Biochemist: The target is pseudoazurin from Pseudomonadota: MLRSAMTGIGLLLLASQISFAETFEVKMLNGNATGGMAFEPDFLRLQPGDRVKFIATQRGHNAASISGFLPQTATPFKGKMNEEIEVSFSETGFYGIKCTPHYDMGMVLLLQVGDVSEETLQFPGDLPKGARRRFDQIIQRAFKKD

The starting minibinder is: QERRRDDDDDDDDWDDEISLEDMQEHFRDWKKWWRKRAKNSEDPEDEEEEYKEDLAYFKRRLRRKREAEERRR

Predicted structure:
């Protein structure tokens, strides 16, 4: 007489959400609908670990972090002219990015990395007037203030 | 009020990285963009200040670049 008496089936349901880093492309342009000398897009919401690749669609542009406009623990970066750098954004917070030659004209990009409130956004004290104007326009579009 | 210097901060150190031809193309494309914007402006007085500031910036950069090219001859 055979007795098979084994079925402790522990149902192991591990519903793991796999979160993948994404790479976003940002074009460097001589202009678009939002401005002359512009990044496109000029605002991105990222998760920590997401990447941005800067695309030299038109010549004479770079991408560089704005001094004092990034999380304190983040690593600053500065691409060479026409360089298509790819940057990983691991630290949560707001990042301001410029095109160095067109910074005074407002060629800037705002990144929101992670779950941070707009209310924590702080501008550095030495923004050029054109850069401040462009960031104000970006924020108005991104956060839809009434 | 601090006096303007001939050596602006970080912007001047990259002048050799951008050709005169590329600066001229930037200026042409900026003018084209601005003409489109001016035709559709809802508040032309606010935009006049931005226009004047950016025009002055382009004129300064182009002048400095041309002068640097002349010194290399």
């Amino acid at each position: 007489m055979l007795r098979s008496a084994m079925t402790g089936i522990g149902l192991l349901l591990l519903a793991s959400q796999i979160s993948f880093a994404e790479t976003f492309e940002v074009k460097m342009l001589n202009g678009n609908a939002t401005g002359g000398m512009a990044f496109e897009p000029d605002f991105l919401r990222l998760q920590p670990g997401d990447r941005v690749k800067f695309i030299a669609t038109q010549r004479g542009h770079n991408a560089a972090s704005i001094s004092g406009f990034l999380p304190q623990t983040a690593t600053p970066f500065k691409g060479k002219m026409n360089e298509e750098i790819e940057v990983s954004f691991s630290e949560t917070g707001f990042y301001g990015i410029k095109c160095t030659p067109h910074y005074d004209m407002g060629m800037v990009l705002l990144l929101q990395v992670g779950d941070v409130s707009e209310e924590t956004l702080q501008f550095p004290g030495d923004l050029p007037k054109g850069a401040r104007r462009r960031f104000d326009q970006i924020i108005q579009r991104a956060f839809k203030k009434d | 009020q601090e006096r303007r210097r001939d050596d602006d901060d970080d912007d001047d150190d990259w002048d050799d990285e951008i050709s005169l031809e590329d600066m001229q193309e930037h200026f042409r494309d900026w003018k084209k963009w601005w003409r489109k914007r001016a035709k559709n402006s809802e508040d032309p007085e606010d935009e006049e200040e931005e226009y004047k500031e950016d025009l002055a910036y382009f004129k300064r950069r182009l002048r400095r670049k041309r002068e640097a090219e002349e010194r290399r001859r």

Structural biologist: All the structures and outcomes here are computed predictions, and none is a laboratory measurement.

Biochemist: What does F58N do in the binder's third helix?

Structural biologist: Computed binding stays about level. Asn58 lies against the target's Met105, as Phe58 does, while the binder shifts and its Glu50 gains a salt bridge to the target's Arg133. An aromatic ring seems dispensable here. The starting sequence remains the baseline.

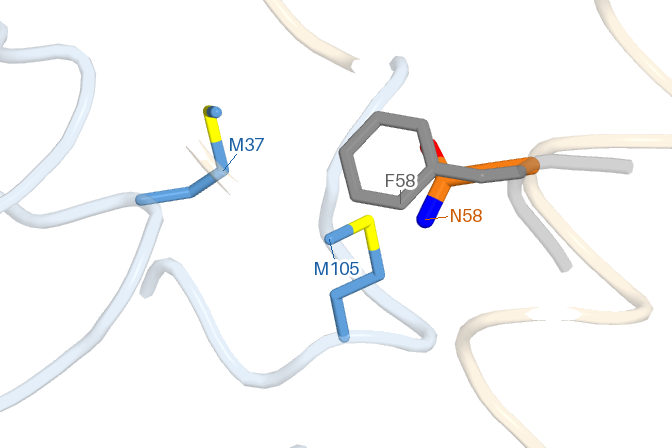
F58N near the target's Met37 and Met105, with the old side chain gray, the new one orange and target residues blue. Dashes in these pictures mark polar contacts in a single prediction; the text goes by what most predictions agree on, which may be fewer bonds.

Biochemist: What about W14L, D29Q and E53W, one in each helix?

Structural biologist: That design is expected to be a weaker binder. Trp14 rests on the target's Thr100 and Pro101, whereas Leu14 leaves Pro101 and touches Lys78, Met81 and Thr100. Gln29 lacks Asp29's hydrogen bond to the target's Asn30. Trp53 gives up Glu53's salt bridges to the target's Lys129 and Arg133, and only grazes Asp104. Any of these losses could matter, and we keep the baseline.

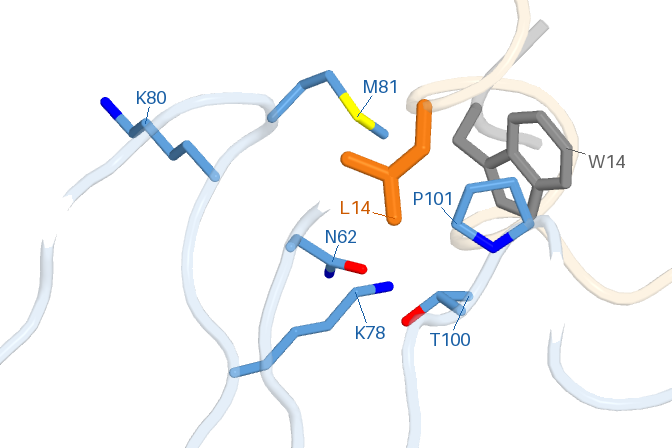
W14L with the target's Lys78, Met81, Thr100 and Pro101.

Biochemist: And shortening an acid in the third helix, with E50D?

Structural biologist: Predicted affinity hardly moves. Asp50 forms a salt bridge with the target's Arg133, but the binder's Glu53 loses its own to that arginine. One acid appears to stand in for the other, and the substitution is not kept.

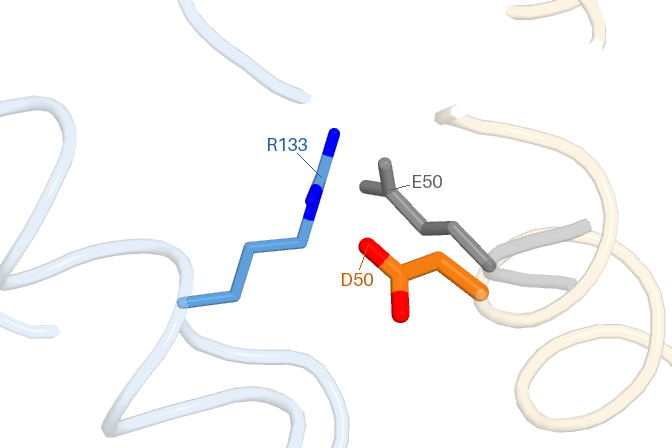
E50D beside the target's Arg133.

Biochemist: How do W14A, D22Y and W33S fare together?

Structural biologist: The modelled interface deteriorates. Ala14 no longer reaches the target. In the second helix, Tyr22 touches the target's Arg59 and Gly60 but cannot keep Asp22's salt bridge to Arg59. Ser33 only brushes the target loop where Trp33 covers Gly35 and Gly36 and hydrogen-bonds to the Asn32 backbone. The binder shifts, and its Glu21 and Glu25 pair with Arg59, apparently without making up the losses. The baseline stands.

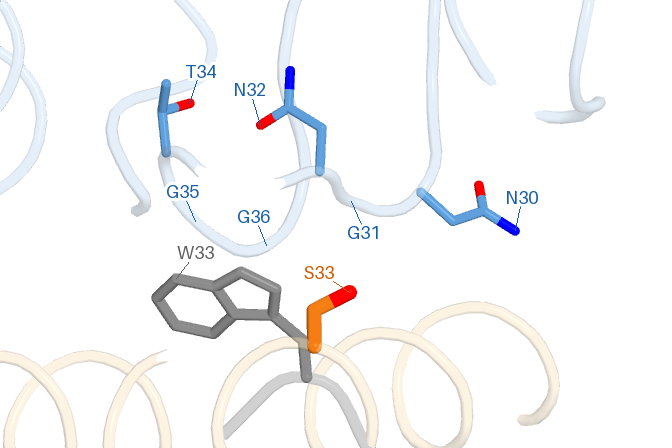
W33S facing the target loop that includes Asn32, Gly35 and Gly36.

Biochemist: What happens with H26N and W30H in the second helix, plus D54N in the third?

Structural biologist: Computed binding goes up, and this design becomes the baseline. Asn26 keeps His26's hydrogen bonds to the target's His102 and Arg59 backbone and adds one to Asn30, though it leaves Gly60 and His61. The binder's His30 retains Trp30's contact with the target's Met105 and also meets Gly36. Asn54 stays against Met105, where a neutral amide may suit the nonpolar sulfur-bearing side chain better than a charge. The binder also shifts, and its Asp22 gains a hydrogen bond to the target's Asn82. No single substitution can take the credit.

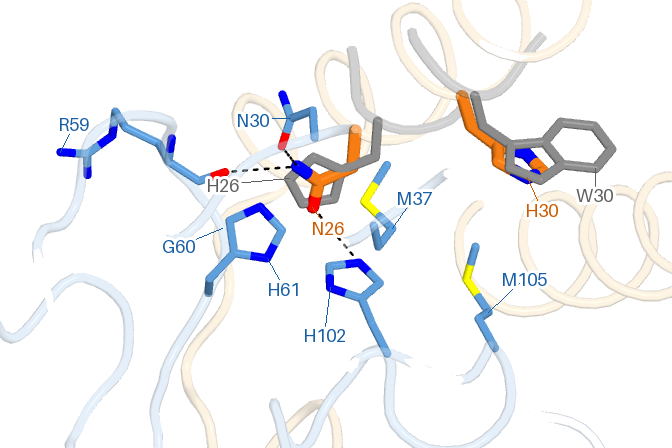
H26N and W30H with the target's Asn30, Met37, Arg59, His102 and Met105.

Biochemist: From there, what about R3N and D10E in the opening loop, with E17Q in the first helix?

Structural biologist: They are expected to reduce affinity, so we drop them. Position 3 stays clear of the target, Glu10 skims the target's Lys78, and Gln17 turns a faint contact with its Met81 into a closer one with a backbone hydrogen bond. However, the binder's Asp22 and Asn26 lose their hydrogen bonds to the target's Asn82 and His102, which may outweigh that gain.

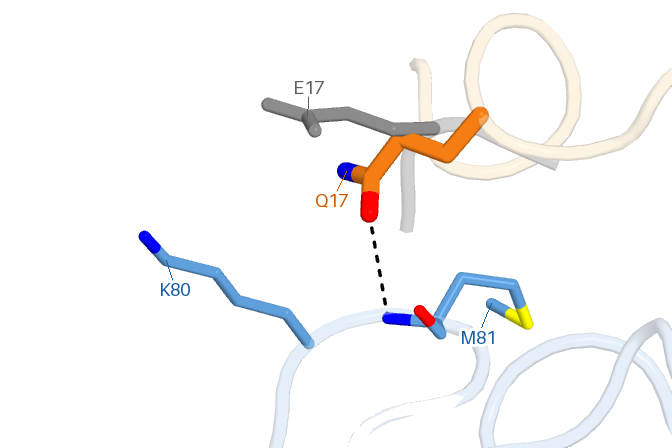
E17Q near the target's Lys80 and Met81.

Biochemist: And Q1V at the N-terminus, with N54W and R61M in the third helix?

Structural biologist: Computed binding falls sharply, and the baseline holds. Residue 1 makes no lasting contact either way. Trp54 spreads beyond the target's Met105 to Gly36 and Met37, and Met61 reaches its Pro101 and Met105, which Arg61 does not. Meanwhile the binder's His30 loses Gly36 and Met105, and its Phe58 loses the target's His102. The added bulk may displace neighbors that already fit.

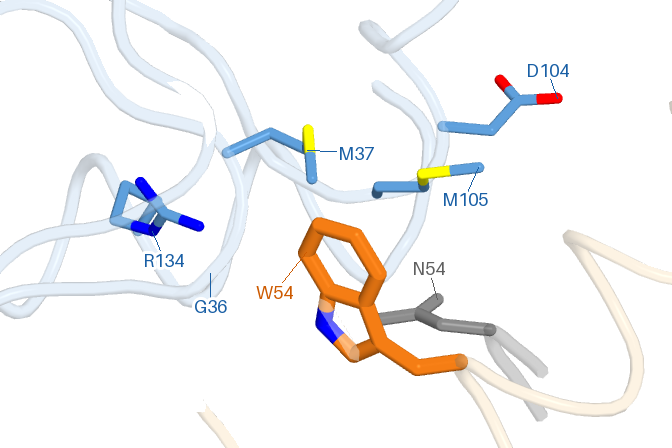
N54W with the target's Gly36, Met37 and Met105.

Biochemist: What does W33V do by itself?

Structural biologist: It gives a weaker binder in the prediction and is set aside. Trp33 lies across the target's Gly31, Gly35 and Gly36, hydrogen-bonding to the backbone of Asn32 and Gly35. Val33 touches only Gly31 and Gly36, leaving Gly35 to the binder's Arg37. Glycines expose their backbone, which probably suits a broad, flat indole with an NH donor far better than a short, branched side chain.

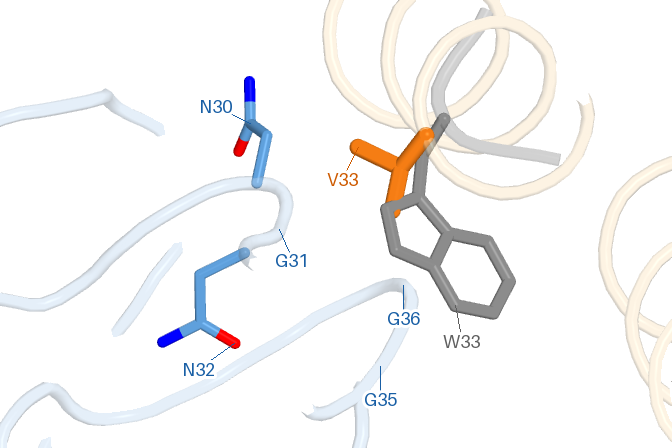
W33V with the target's Gly31, Asn32, Gly35 and Gly36.

Biochemist: How about F58M?

Structural biologist: The modelled interface improves, making this the new baseline. Phe58 by now touches the target's Met37, His102 and Met105, while Met58 touches only Met105, and the binder's His30 loses the target's Gly36. The contacts don't explain the gain, though a flexible side chain might settle against Met105 more easily.

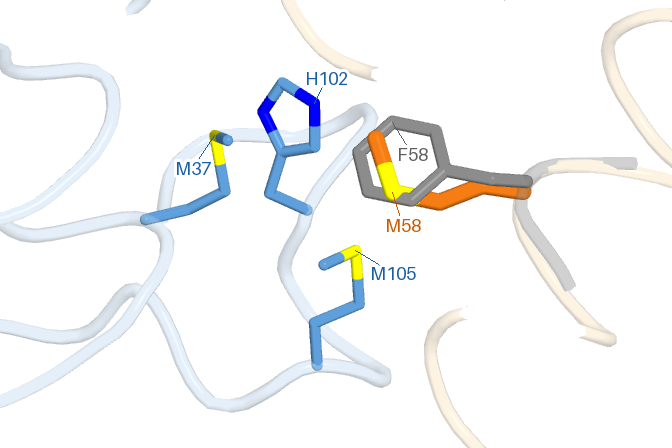
F58M with the target's Met37, His102 and Met105.

Biochemist: With Met58 in place, what comes of R3N, D10E and W33V?

Structural biologist: Computed binding goes down, so none is carried forward. Positions 3 and 10 stay off the target before and after. Val33 keeps only the target's Gly31 and loses the tryptophan's backbone hydrogen bonds, while the binder's Asn26 sits less closely against the target's His102. W33V is the likeliest cause, given its effect alone.

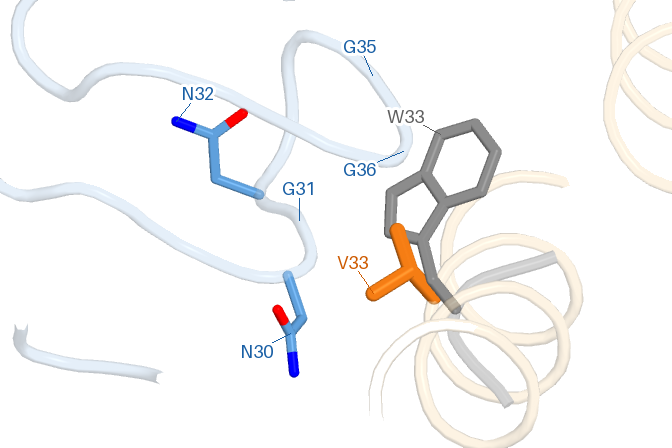
W33V beside the target's Gly31, Asn32 and Gly35.

Biochemist: What if three acids are replaced, through D22A, E25A and E53M?

Structural biologist: That design is expected to be a much weaker binder, and we discard it. Ala22 still touches the target's Arg59 but loses the salt bridge, along with the Gly60 contact and the hydrogen bond to Asn82. Met53 leaves the target, giving up the salt bridge to Lys129. Position 25 skims the target's Asn30 either way. The binder shifts, and its Asn26 loses the target's His102. The charge pairs may help hold the helices in position, though their separate contributions are unresolved.

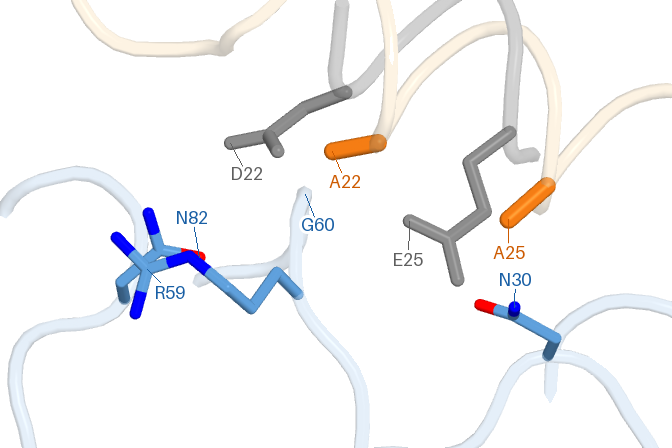
D22A and E25A with the target's Asn30, Arg59, Gly60 and Asn82.

Biochemist: And M58V?

Structural biologist: It is expected to reduce affinity, so Met58 stays. Val58 still meets the target's Met105, but the binder's Asn26 loses the target's Met37, and Trp33 loses its hydrogen bond to the Gly35 backbone. Valine branches close to the backbone and favors helices less, which may disturb the fit nearby. Greasiness alone cannot be the rule, since polar asparagine matches phenylalanine in the starting design.

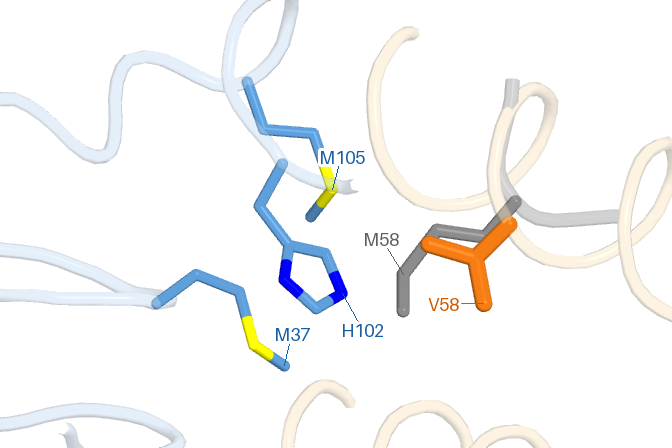
M58V with the target's Met37, His102 and Met105.

Biochemist: Does W33V alone behave differently in the Met58 baseline?

Structural biologist: No, the modelled interface again deteriorates, and Trp33 stays. Val33 touches just the target's Gly31, with no backbone hydrogen bonds. The binder's Arg37 reaches the target's Gly35 but seems a poor replacement for the indole.

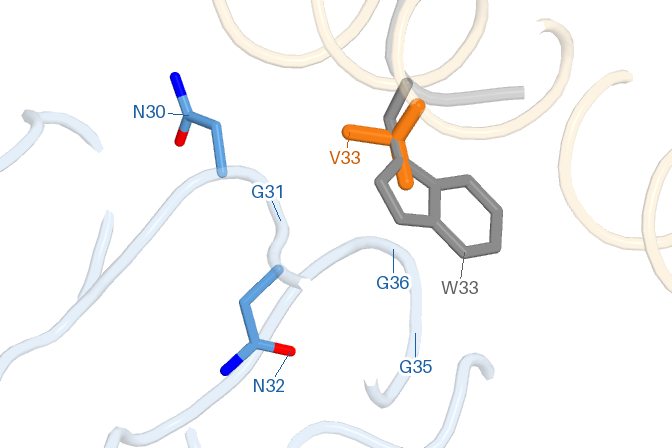
W33V facing the target's Gly31, Gly35 and Gly36.

Biochemist: What about E25Q, in the second helix?

Structural biologist: Computed binding is essentially unchanged, and we keep the baseline. Acid and amide alike only graze the target's Asn30, so this charge appears to matter little.

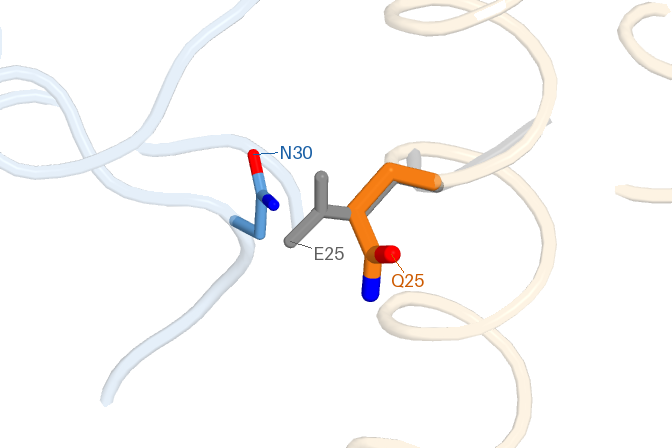
E25Q near the target's Asn30.

Biochemist: And R3N on its own?

Structural biologist: It makes no appreciable difference to predicted affinity and is not adopted. Neither side chain at this loop position holds a contact with the target.

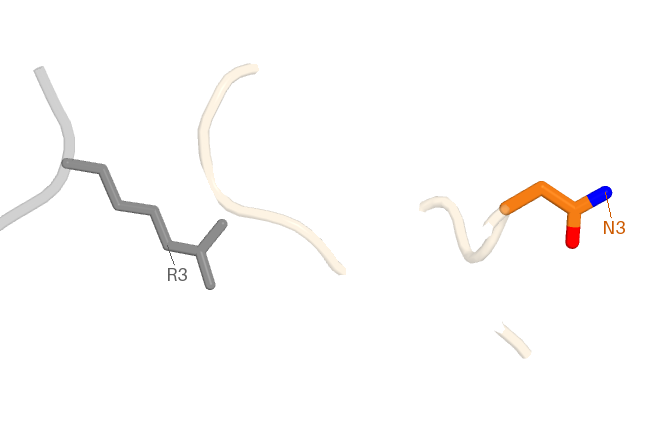
R3N, with the old binder laid onto the new pose and no target residue close enough to draw.

Biochemist: How does a design with I18V, W33V and R66K come out?

Structural biologist: The modelled interface deteriorates badly, so the baseline remains. Ile18, between the first two helices, touches the target's Gly60 and Met81, but the shorter Val18 reaches only Met81. Val33 again keeps only the target's Gly31, and position 66 in the third helix stays out of contact. The binder's Asp22 also loses the target's Gly60 and Asn82, and Glu17 loses its salt bridge to Lys78. The drop exceeds that of W33V alone, perhaps because Ile18 supports its neighbors.

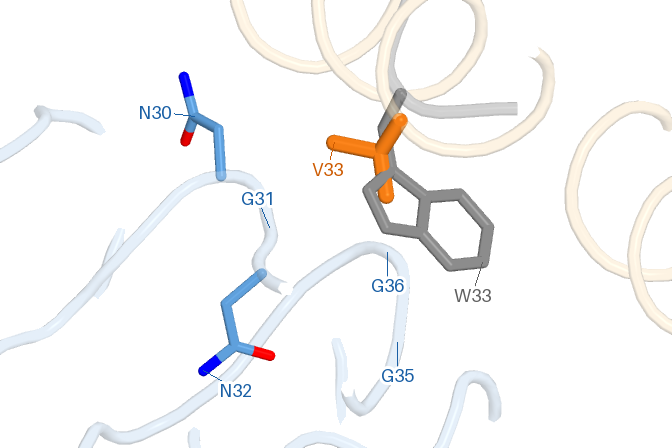
W33V with the target loop around Gly31, Asn32 and Gly36.

Biochemist: What does D10E do alone?

Structural biologist: The modelled interface is about the same, and Asp10 stays. Neither acid makes a lasting contact with the target, so the extra length seems to offer nothing.

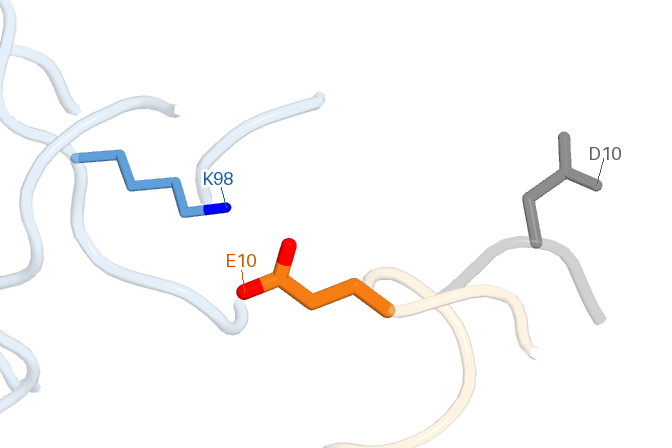
D10E near the target's Lys98, with the old binder laid onto the new pose.

Biochemist: Which design is best overall?

Structural biologist: The one carrying H26N, W30H, D54N and F58M, which is expected to bind far more strongly than the start and has a confidently predicted interface: QERRRDDDDDDDDWDDEISLEDMQENFRDHKKWWRKRAKNSEDPEDEEEEYKENLAYMKRRLRRKREAEERRR

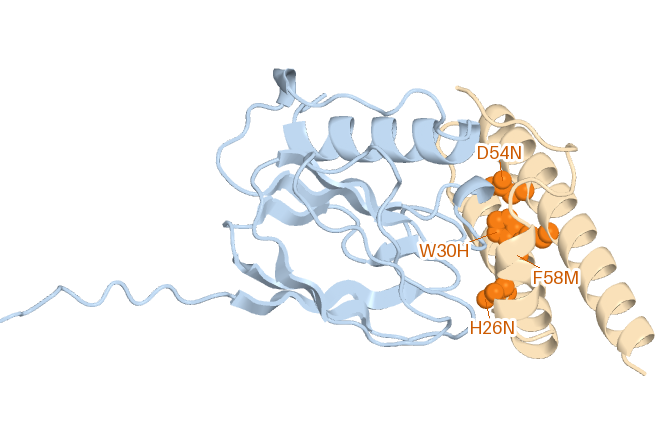
The whole final complex, with the target pale blue, the binder pale orange and side chains that differ from the start as orange spheres.

Biochemist: So what does this target want from a binder?

Structural biologist: The predictions favor tryptophan at binder position 33, lying over the target's glycine-rich loop and hydrogen-bonding to its backbone. Around the target's Met105 they favor methionine at 58, alongside His30, Asn54 and the untested Tyr57, which also hydrogen-bonds to the target's Pro101 backbone. At 26, a compact amide links the target's Asn30, His102 and Arg59 backbone, although its benefit is seen only together with His30 and Asn54.

Around that center, the favored design sets acids against the target's basic residues: Glu17 with Lys78, Asp22 with Arg59, Glu50 with Arg133 and Glu53 with Lys129. The binder's Asp29 hydrogen-bonds to the target's Asn30, Trp14 covers Thr100 and Pro101, and Ile18 meets Gly60 and Met81. Support for most of these comes from combined substitutions, so it is less direct.

The predictions argue against small side chains at 33 and valine at 58, and more tentatively against crowding Met105 from positions 54 and 61 or stripping the acids from 22 and 53. Positions 3, 10 and 25 tolerate the substitutions tried singly, with no computed gain.